An antibody Fv against a YlxR family protein

The starting design was an antibody Fv, modelled with its heavy-chain loops against a strand and neighbouring helices of the target, a YlxR family protein from a Chloroflexota bacterium. Every structure and outcome here was computed, and none was measured.

Target: MVLGGARGGPPRKHPVRSCVACRTARDKRELVRIVRTPDRRVVIDPTGRVAGRGAYLCADGSCWKVALQKGTITRALSTQLPPELVEHLNAGPVAREQGLGD

Starting design: VH: QVQLVESGGGLIQPGGSLRLSCAVSGFIFRYNSMTWVRQAPGKGLEWVSVIGLWGPTYYADSVVGRFTISRDNSKNTLYLQMNSLRAEDTAVYYCASTDLLIPFSGALYYWGQGTLVTVSS VL: DIQMTQSPSTLSASVGDRVTITCRASQSIDNYLAWYQQKPGKAPKLLIYDASRLQSGVPSRFSGSGSGTEFTLTISSLQPDDFATYYCQQGYNFRSRTFGQGTKVDIK

Predicted starting complex, target first:
Amino acid sequence: MVLGGARGGPPRKHPVRSCVACRTARDKRELVRIVRTPDRRVVIDPTGRVAGRGAYLCADGSCWKVALQKGTITRALSTQLPPELVEHLNAGPVAREQGLGD
Amino acid sequence: QVQLVESGGGLIQPGGSLRLSCAVSGFIFRYNSMTWVRQAPGKGLEWVSVIGLWGPTYYADSVVGRFTISRDNSKNTLYLQMNSLRAEDTAVYYCASTDLLIPFSGALYYWGQGTLVTVSS
Amino acid sequence: DIQMTQSPSTLSASVGDRVTITCRASQSIDNYLAWYQQKPGKAPKLLIYDASRLQSGVPSRFSGSGSGTEFTLTISSLQPDDFATYYCQQGYNFRSRTFGQGTKVDIK
């Protein structure tokens, strides 16, 4: 059995998906799913079960600015992103403040 | 279902410190922005601080440099470390949250019942 | 910061009255405006988000309108349960979520 990675192989404990920005296939737990719901709202989907059109991004933030600059998320979801989501993606994930936890 | 429960309030002298906690249950805490809002006795609501789902923090001018917001996603808990407390910090402190299905409206969907902080000598 | 100004600060009304509360932002906030109801000793309760969208479980006599800088909360026929203080809040600037000063609705 091949441990993790981009290629499918049985048995696999965690599905693999590709980031819309860098196209790297990763374990789904290393990705953030962003969904446009049928009622045209944009949400973060931690369960993988939110109905709608989805796109995955690397959870470590390495691709977020490129994704915004190239419009890959907007194109994948066929919708404009809310300003607050754009702010979060531009800021990137933030290191914890000293000694205060996540 | 969804519950937000604040704790850690009390009476403290000016210059002192307190740490507030907000225990959250009934939703996926990790993917919601969390906010502290305070209300001085007989006064209106005042936004204090926010922490985003991926960590960025922002503060009201009245508290910046003295208060630190943080979260522990493994414990579903939001914190507010309050240092150098002043009489004007006396208020009921509420924690509040976005909703997973409407996360980017800027609205505060879930509220705790608040914890009282009294700063007096 | 975006300043939020409510008017009136206080109003007196009777059951059955149509009540209108106005909120003005110091700059455009598009439709990122929320309304809250608060009763004494209780936490605020969300009524309206995105200026006009009714939160689940909120009675249909509440409605919101406006965009840009001018917003209105309307109670079409005031009920006894509606005597409370109402706050607007801008959600446009994630870095600062300012509230209006409140409007107290009292029984006439």

Binder residues are marked HC (heavy chain) or LC (light chain), and unmarked residues belong to the target. Numbering runs sequentially along each chain and follows no antibody scheme.

HC F104, in CDR-H3, sat between the strand residues V42 and I44 and the start of a helix, at P82, E84 and L85. HC W54, in CDR-H2, lay against V32, I44, W64, L85, H88 and L89, while HC Y31 covered I44 and P46. The helix's acidic residues had polar partners: LC R97 for E84, and LC R95 and HC Y58 for E87. Each variant was compared with the incumbent, the best design up to that point.

1. HC G55L was combined with LC F94Y, and computed binding went down sharply. HC G55, in CDR-H2, had only grazed the target's V94, while LC F94, in CDR-L3, had rested on E84, E87 and H88. The variant could not be placed with confidence. Leucine may have strained a turn suited to glycine, or the added hydroxyl may have crowded the helix, but the two effects could not be separated.

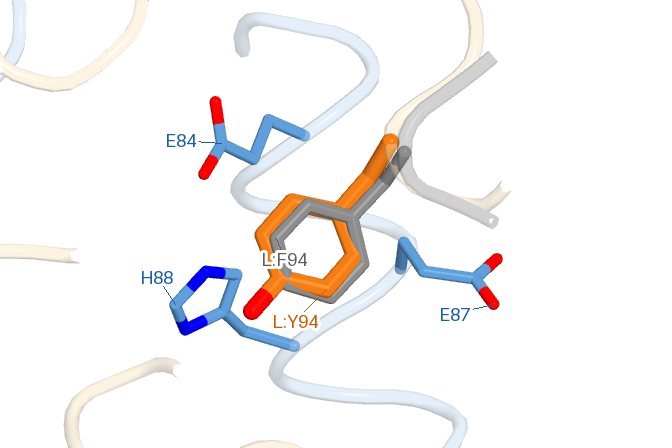
LC F94Y beside the target's E84, E87 and H88, with the old side chain gray, the new one orange and target residues blue. Here and below, any dashes link polar atoms that lie close in one sampled model; some don't hold up in repeat predictions, and the text doesn't count them.

2. With HC G106F alone, computed binding went down steeply. This CDR-H3 glycine had just brushed E84, and with phenylalanine there the model found no reliable pose. A residue with little contact can still matter: there was probably no room for a ring so near the helix, or the loop needed glycine's backbone freedom.

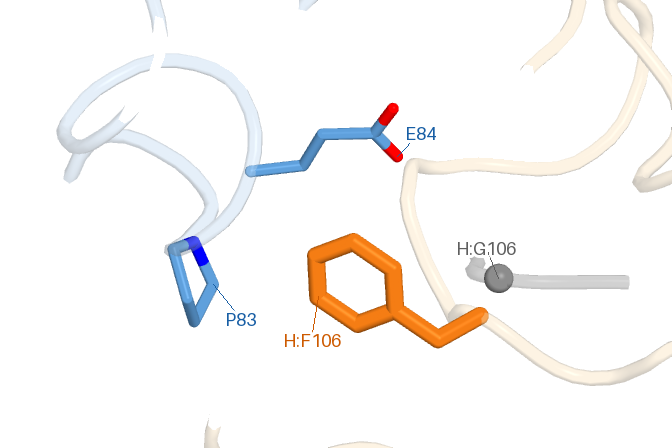
HC G106F with the target's P83 and E84.

3. Pairing HC Y59R with LC R95Y left computed binding about level, and the incumbent stayed. HC position 59 made no lasting contact in either form. LC Y95 still lay against E87 but lacked arginine's salt bridge, and the HC Y58 hydrogen bond to E87 also disappeared. A new backbone hydrogen bond between LC F94 and E87, and HC W54 packing on P93, may have compensated. The salt bridge seemed dispensable in this setting.

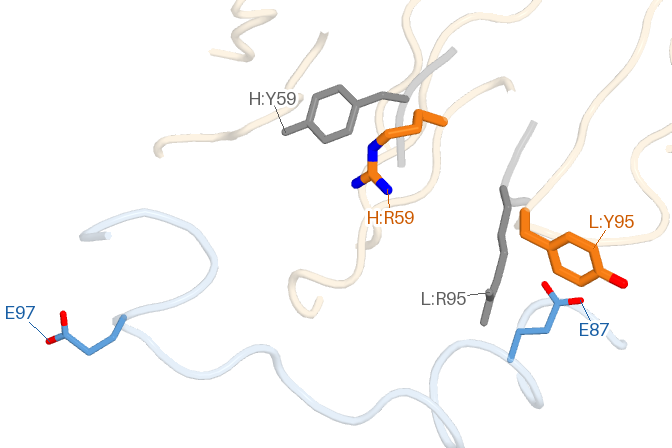
LC R95Y and HC Y59R with the target's E87 and E97.

4. Two CDR-H1 changes, HC Y31L and HC S33K, sent computed binding down. The tyrosine had covered I44 and P46, and the serine had sat at the edge of E84 and H88. Lysine might look like a partner for E84, but no trustworthy pose emerged. Its length may have been hard to accommodate, or leucine may have been a poor substitute for a flat ring.

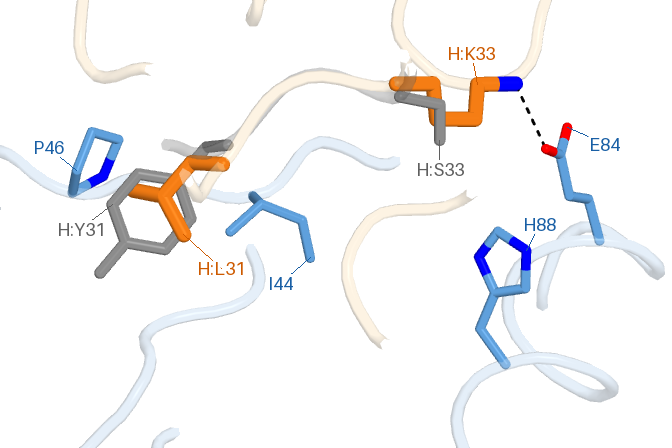
HC Y31L and HC S33K with the target's I44, P46, E84 and H88.

5. For HC L101Y together with LC Y32F, computed binding went down. HC L101, in CDR-H3, had made a backbone hydrogen bond to R41, and LC Y32, in CDR-L1, had leaned on P83. In principle both contacts could survive these substitutions, yet the variant's placement was uncertain. The contacts did not explain the loss.

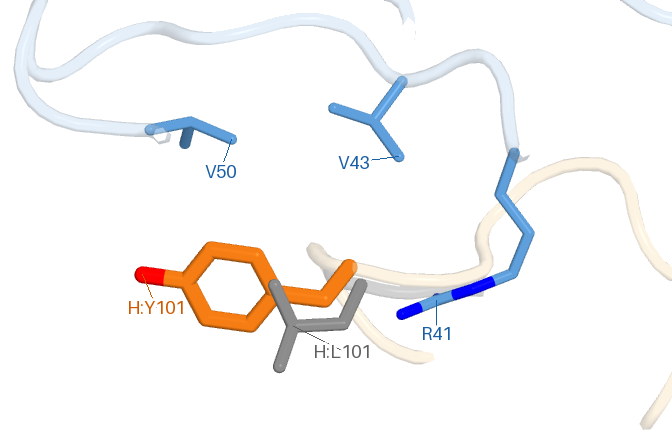
HC L101Y with the target's R41, V43 and V50.

6. HC Y31F left computed binding essentially unchanged and was not kept. Phenylalanine packed against I44 and P46 as tyrosine had, and HC W54 picked up a contact with P93. Since only the hydroxyl was removed, the ring appeared to be the useful part on this nonpolar patch.

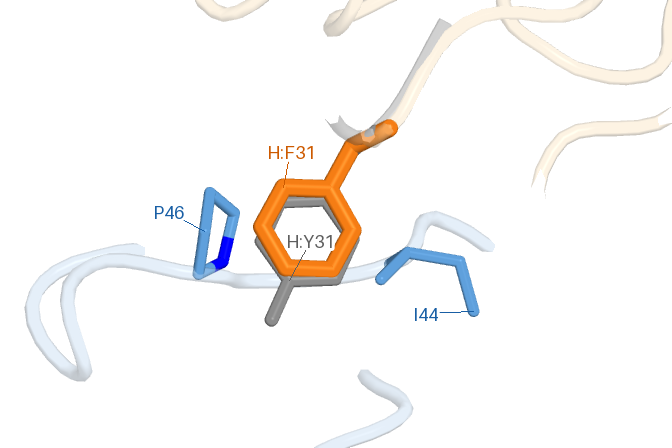
HC Y31F with the target's I44 and P46.

7. When HC S33Y was joined by HC P103S, computed binding held roughly steady, so neither was adopted. HC Y33 packed against E84 and H88 and hydrogen-bonded to both, where serine had hardly reached. HC S103, in CDR-H3, gave up proline's packing on V43 and only skimmed the strand. The pose shifted: HC L100 gained packing and a backbone-to-backbone hydrogen bond with I44, while HC W54 left V32, I44 and L85 and met G92. Gains and losses may have cancelled.

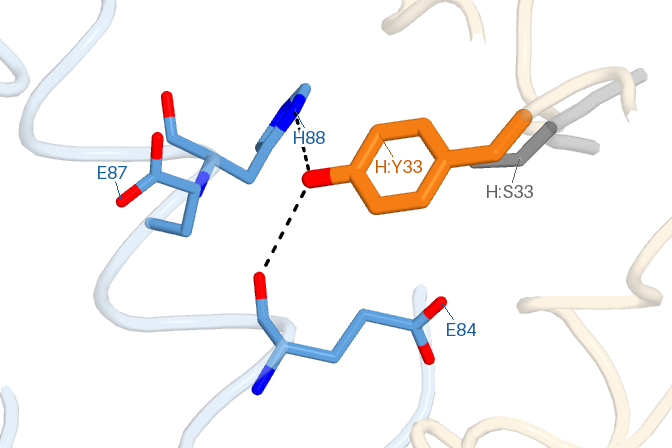
HC S33Y with the target's E84, E87 and H88.

8. The single change HC F104S drove computed binding far down. Phenylalanine had bridged the strand and the helix, touching V42, I44, P82, E84 and L85, and the serine variant had no dependable pose. A small polar side chain would leave this largely hydrophobic pocket empty, which suggests that the ring served as an anchor.

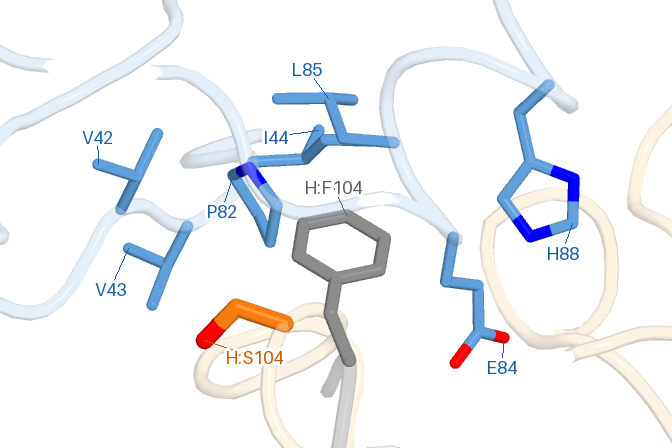
HC F104S with the target's V42, I44, P82, E84 and L85.

9. HC W54V and HC P56M were made together in CDR-H2, and computed binding went down. Valine kept only W64 from tryptophan's broad contact surface and lost the backbone hydrogen bond with V94. Methionine touched E87, H88 and A91, where proline had touched A91 and V94, and HC L53 gained a backbone hydrogen bond to H88. Losing the large ring was the likelier cause, although neither change was tested alone.

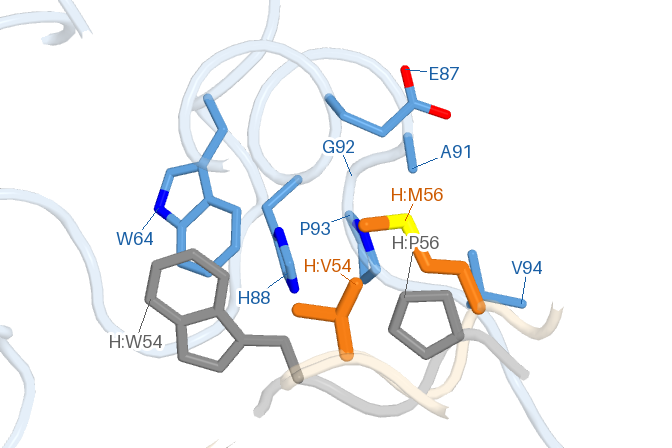
HC W54V and HC P56M with the target's W64, E87, H88, A91 and V94.

10. With HC Y58S and HC Y109H, computed binding went up, and this variant became the incumbent. Serine, in CDR-H2, lost tyrosine's hydrogen bond to E87. HC position 109, in CDR-H3, had no persistent target contact before or after. These contacts did not account for the gain. An indirect effect on loop shape was possible, but neither change could be credited individually.

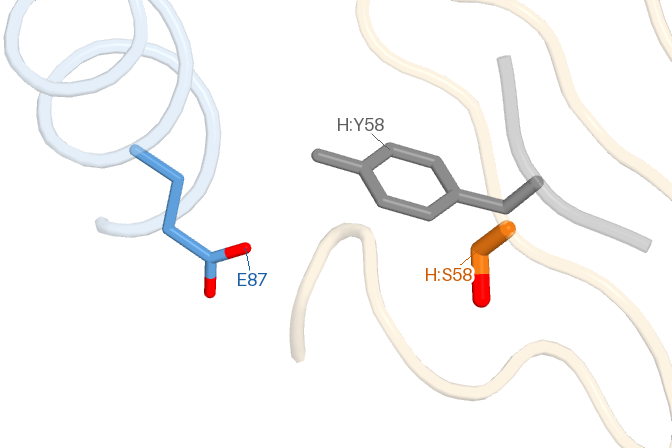
HC Y58S with the target's E87.

11. On the new incumbent, HC S33N plus HC F104Y took computed binding a long way down. HC S33 had by then been hydrogen-bonded to E84, and HC F104 had still filled its pocket. The variant yielded no convincing pose. Burying a hydroxyl among V42, I44 and L85 could be costly, consistent with a pocket that favours a nonpolar ring, but the asparagine may also have contributed.

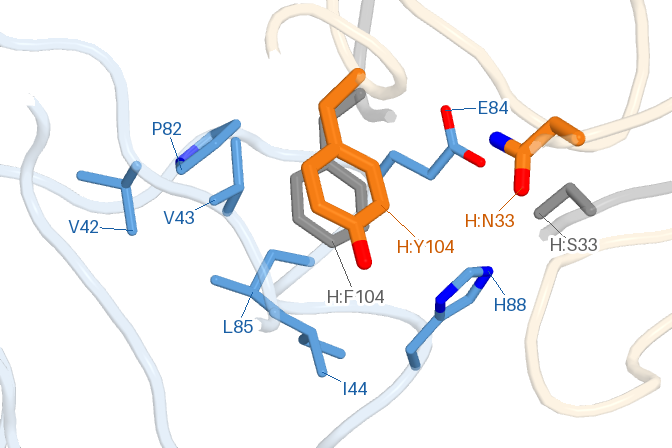
HC F104Y and HC S33N with the target's V42, I44, E84, L85 and H88.

12. HC S58Y, a reversion, came with LC Y92S, and computed binding went up. Both were carried forward. The restored tyrosine regained its hydrogen bond to E87, while LC position 92, in CDR-L3, lost a faint contact with P83 and HC S33 lost its bond to E84. The recovered bond may have helped, but variant 10 had improved while losing it, so the smaller LC side chain was also a candidate.

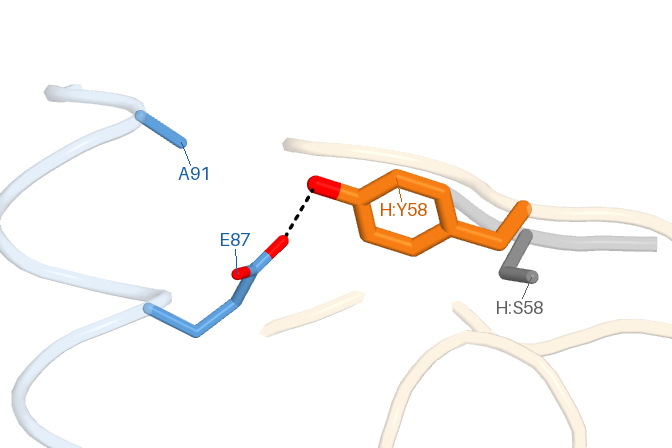
HC S58Y with the target's E87 and A91.

13. After HC Y31R and the framework change LC Y49Q, computed binding went down heavily. HC Y31 had packed against I44 and P46, whereas LC Y49 had made only glancing contact with R41. No pose could be assigned with confidence. A flexible, charged arginine would plausibly suit that nonpolar patch poorly, in keeping with variants 4 and 6, though the LC change could not be excluded.

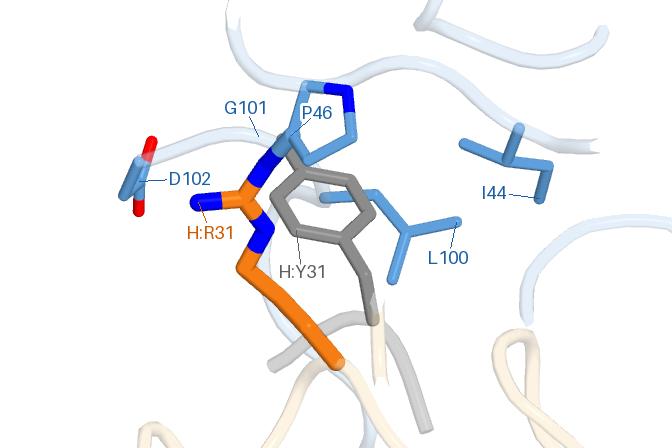
HC Y31R with the target's I44, P46 and D102.

14. HC L100E, in CDR-H3, brought computed binding down. Leucine had packed against P46, but glutamate lost that contact and merely brushed V43. The return of the hydrogen bond from HC S33 to E84 did not make up the difference. A carboxylate probably paid to shed water here without finding a charged partner.

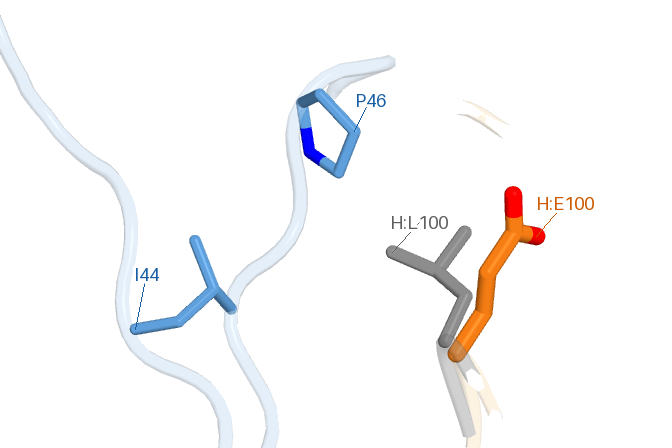
HC L100E with the target's I44 and P46.

15. HC P103S was tried alone, and computed binding went up, making it the incumbent. Proline had packed on V43, while serine only grazed V42 and V43. The pose shifted: HC Y31 reached V32, HC S33 bonded to E84, and HC W54 traded V32, I44 and L85 for D60. Removing proline frees the backbone and restores an amide hydrogen, which may have let CDR-H3 settle along the strand. The same change brought no net gain in variant 7, where both HC S33Y and a different background could have masked it.

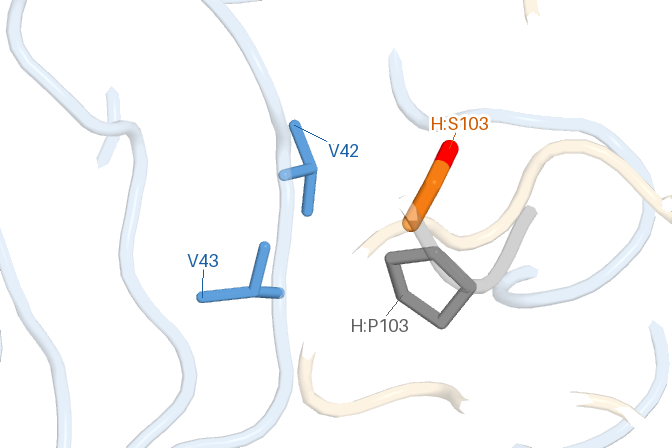
HC P103S with the target's V42 and V43.

The best design overall was variant 15, which differed from the start by HC P103S, HC Y109H and LC Y92S. Its computed binding was far above that of the starting design, and its interface was predicted with confidence.

Final design: VH: QVQLVESGGGLIQPGGSLRLSCAVSGFIFRYNSMTWVRQAPGKGLEWVSVIGLWGPTYYADSVVGRFTISRDNSKNTLYLQMNSLRAEDTAVYYCASTDLLISFSGALHYWGQGTLVTVSS VL: DIQMTQSPSTLSASVGDRVTITCRASQSIDNYLAWYQQKPGKAPKLLIYDASRLQSGVPSRFSGSGSGTEFTLTISSLQPDDFATYYCQQGSNFRSRTFGQGTKVDIK

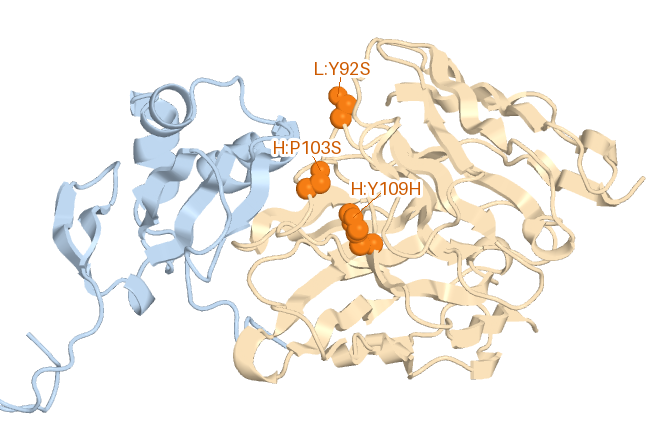
The whole final complex, with the target pale blue, the binder pale orange and side chains that differ from the start as orange spheres.

Against this target, the predictions favour a CDR-H3 that pairs with the exposed strand. In the final model, HC L100 and HC F104 made backbone-to-backbone hydrogen bonds with I44 and V42, and the HC I102 backbone bonded to R41. The best-supported side-chain preferences are phenylalanine at HC 104 for the pocket between strand and helix, a nonpolar residue over an acid at HC 100, serine over proline at HC 103, and glycine over a bulky ring at HC 106. With less certainty, the predictions also favour an aromatic ring at HC 31, over I44 and P46, and a large one at HC 54, beside W64.

Around this core, the final model paired E84 with HC S33 and LC R97, E87 with HC Y58 and LC R95, and D39 with LC R53, although the bonds to E87 appeared negotiable. The predictions argue against shrinking the central aromatic residues, placing charge on the nonpolar patch around I44 and P46, or adding bulk where CDR-H3 passes close to E84.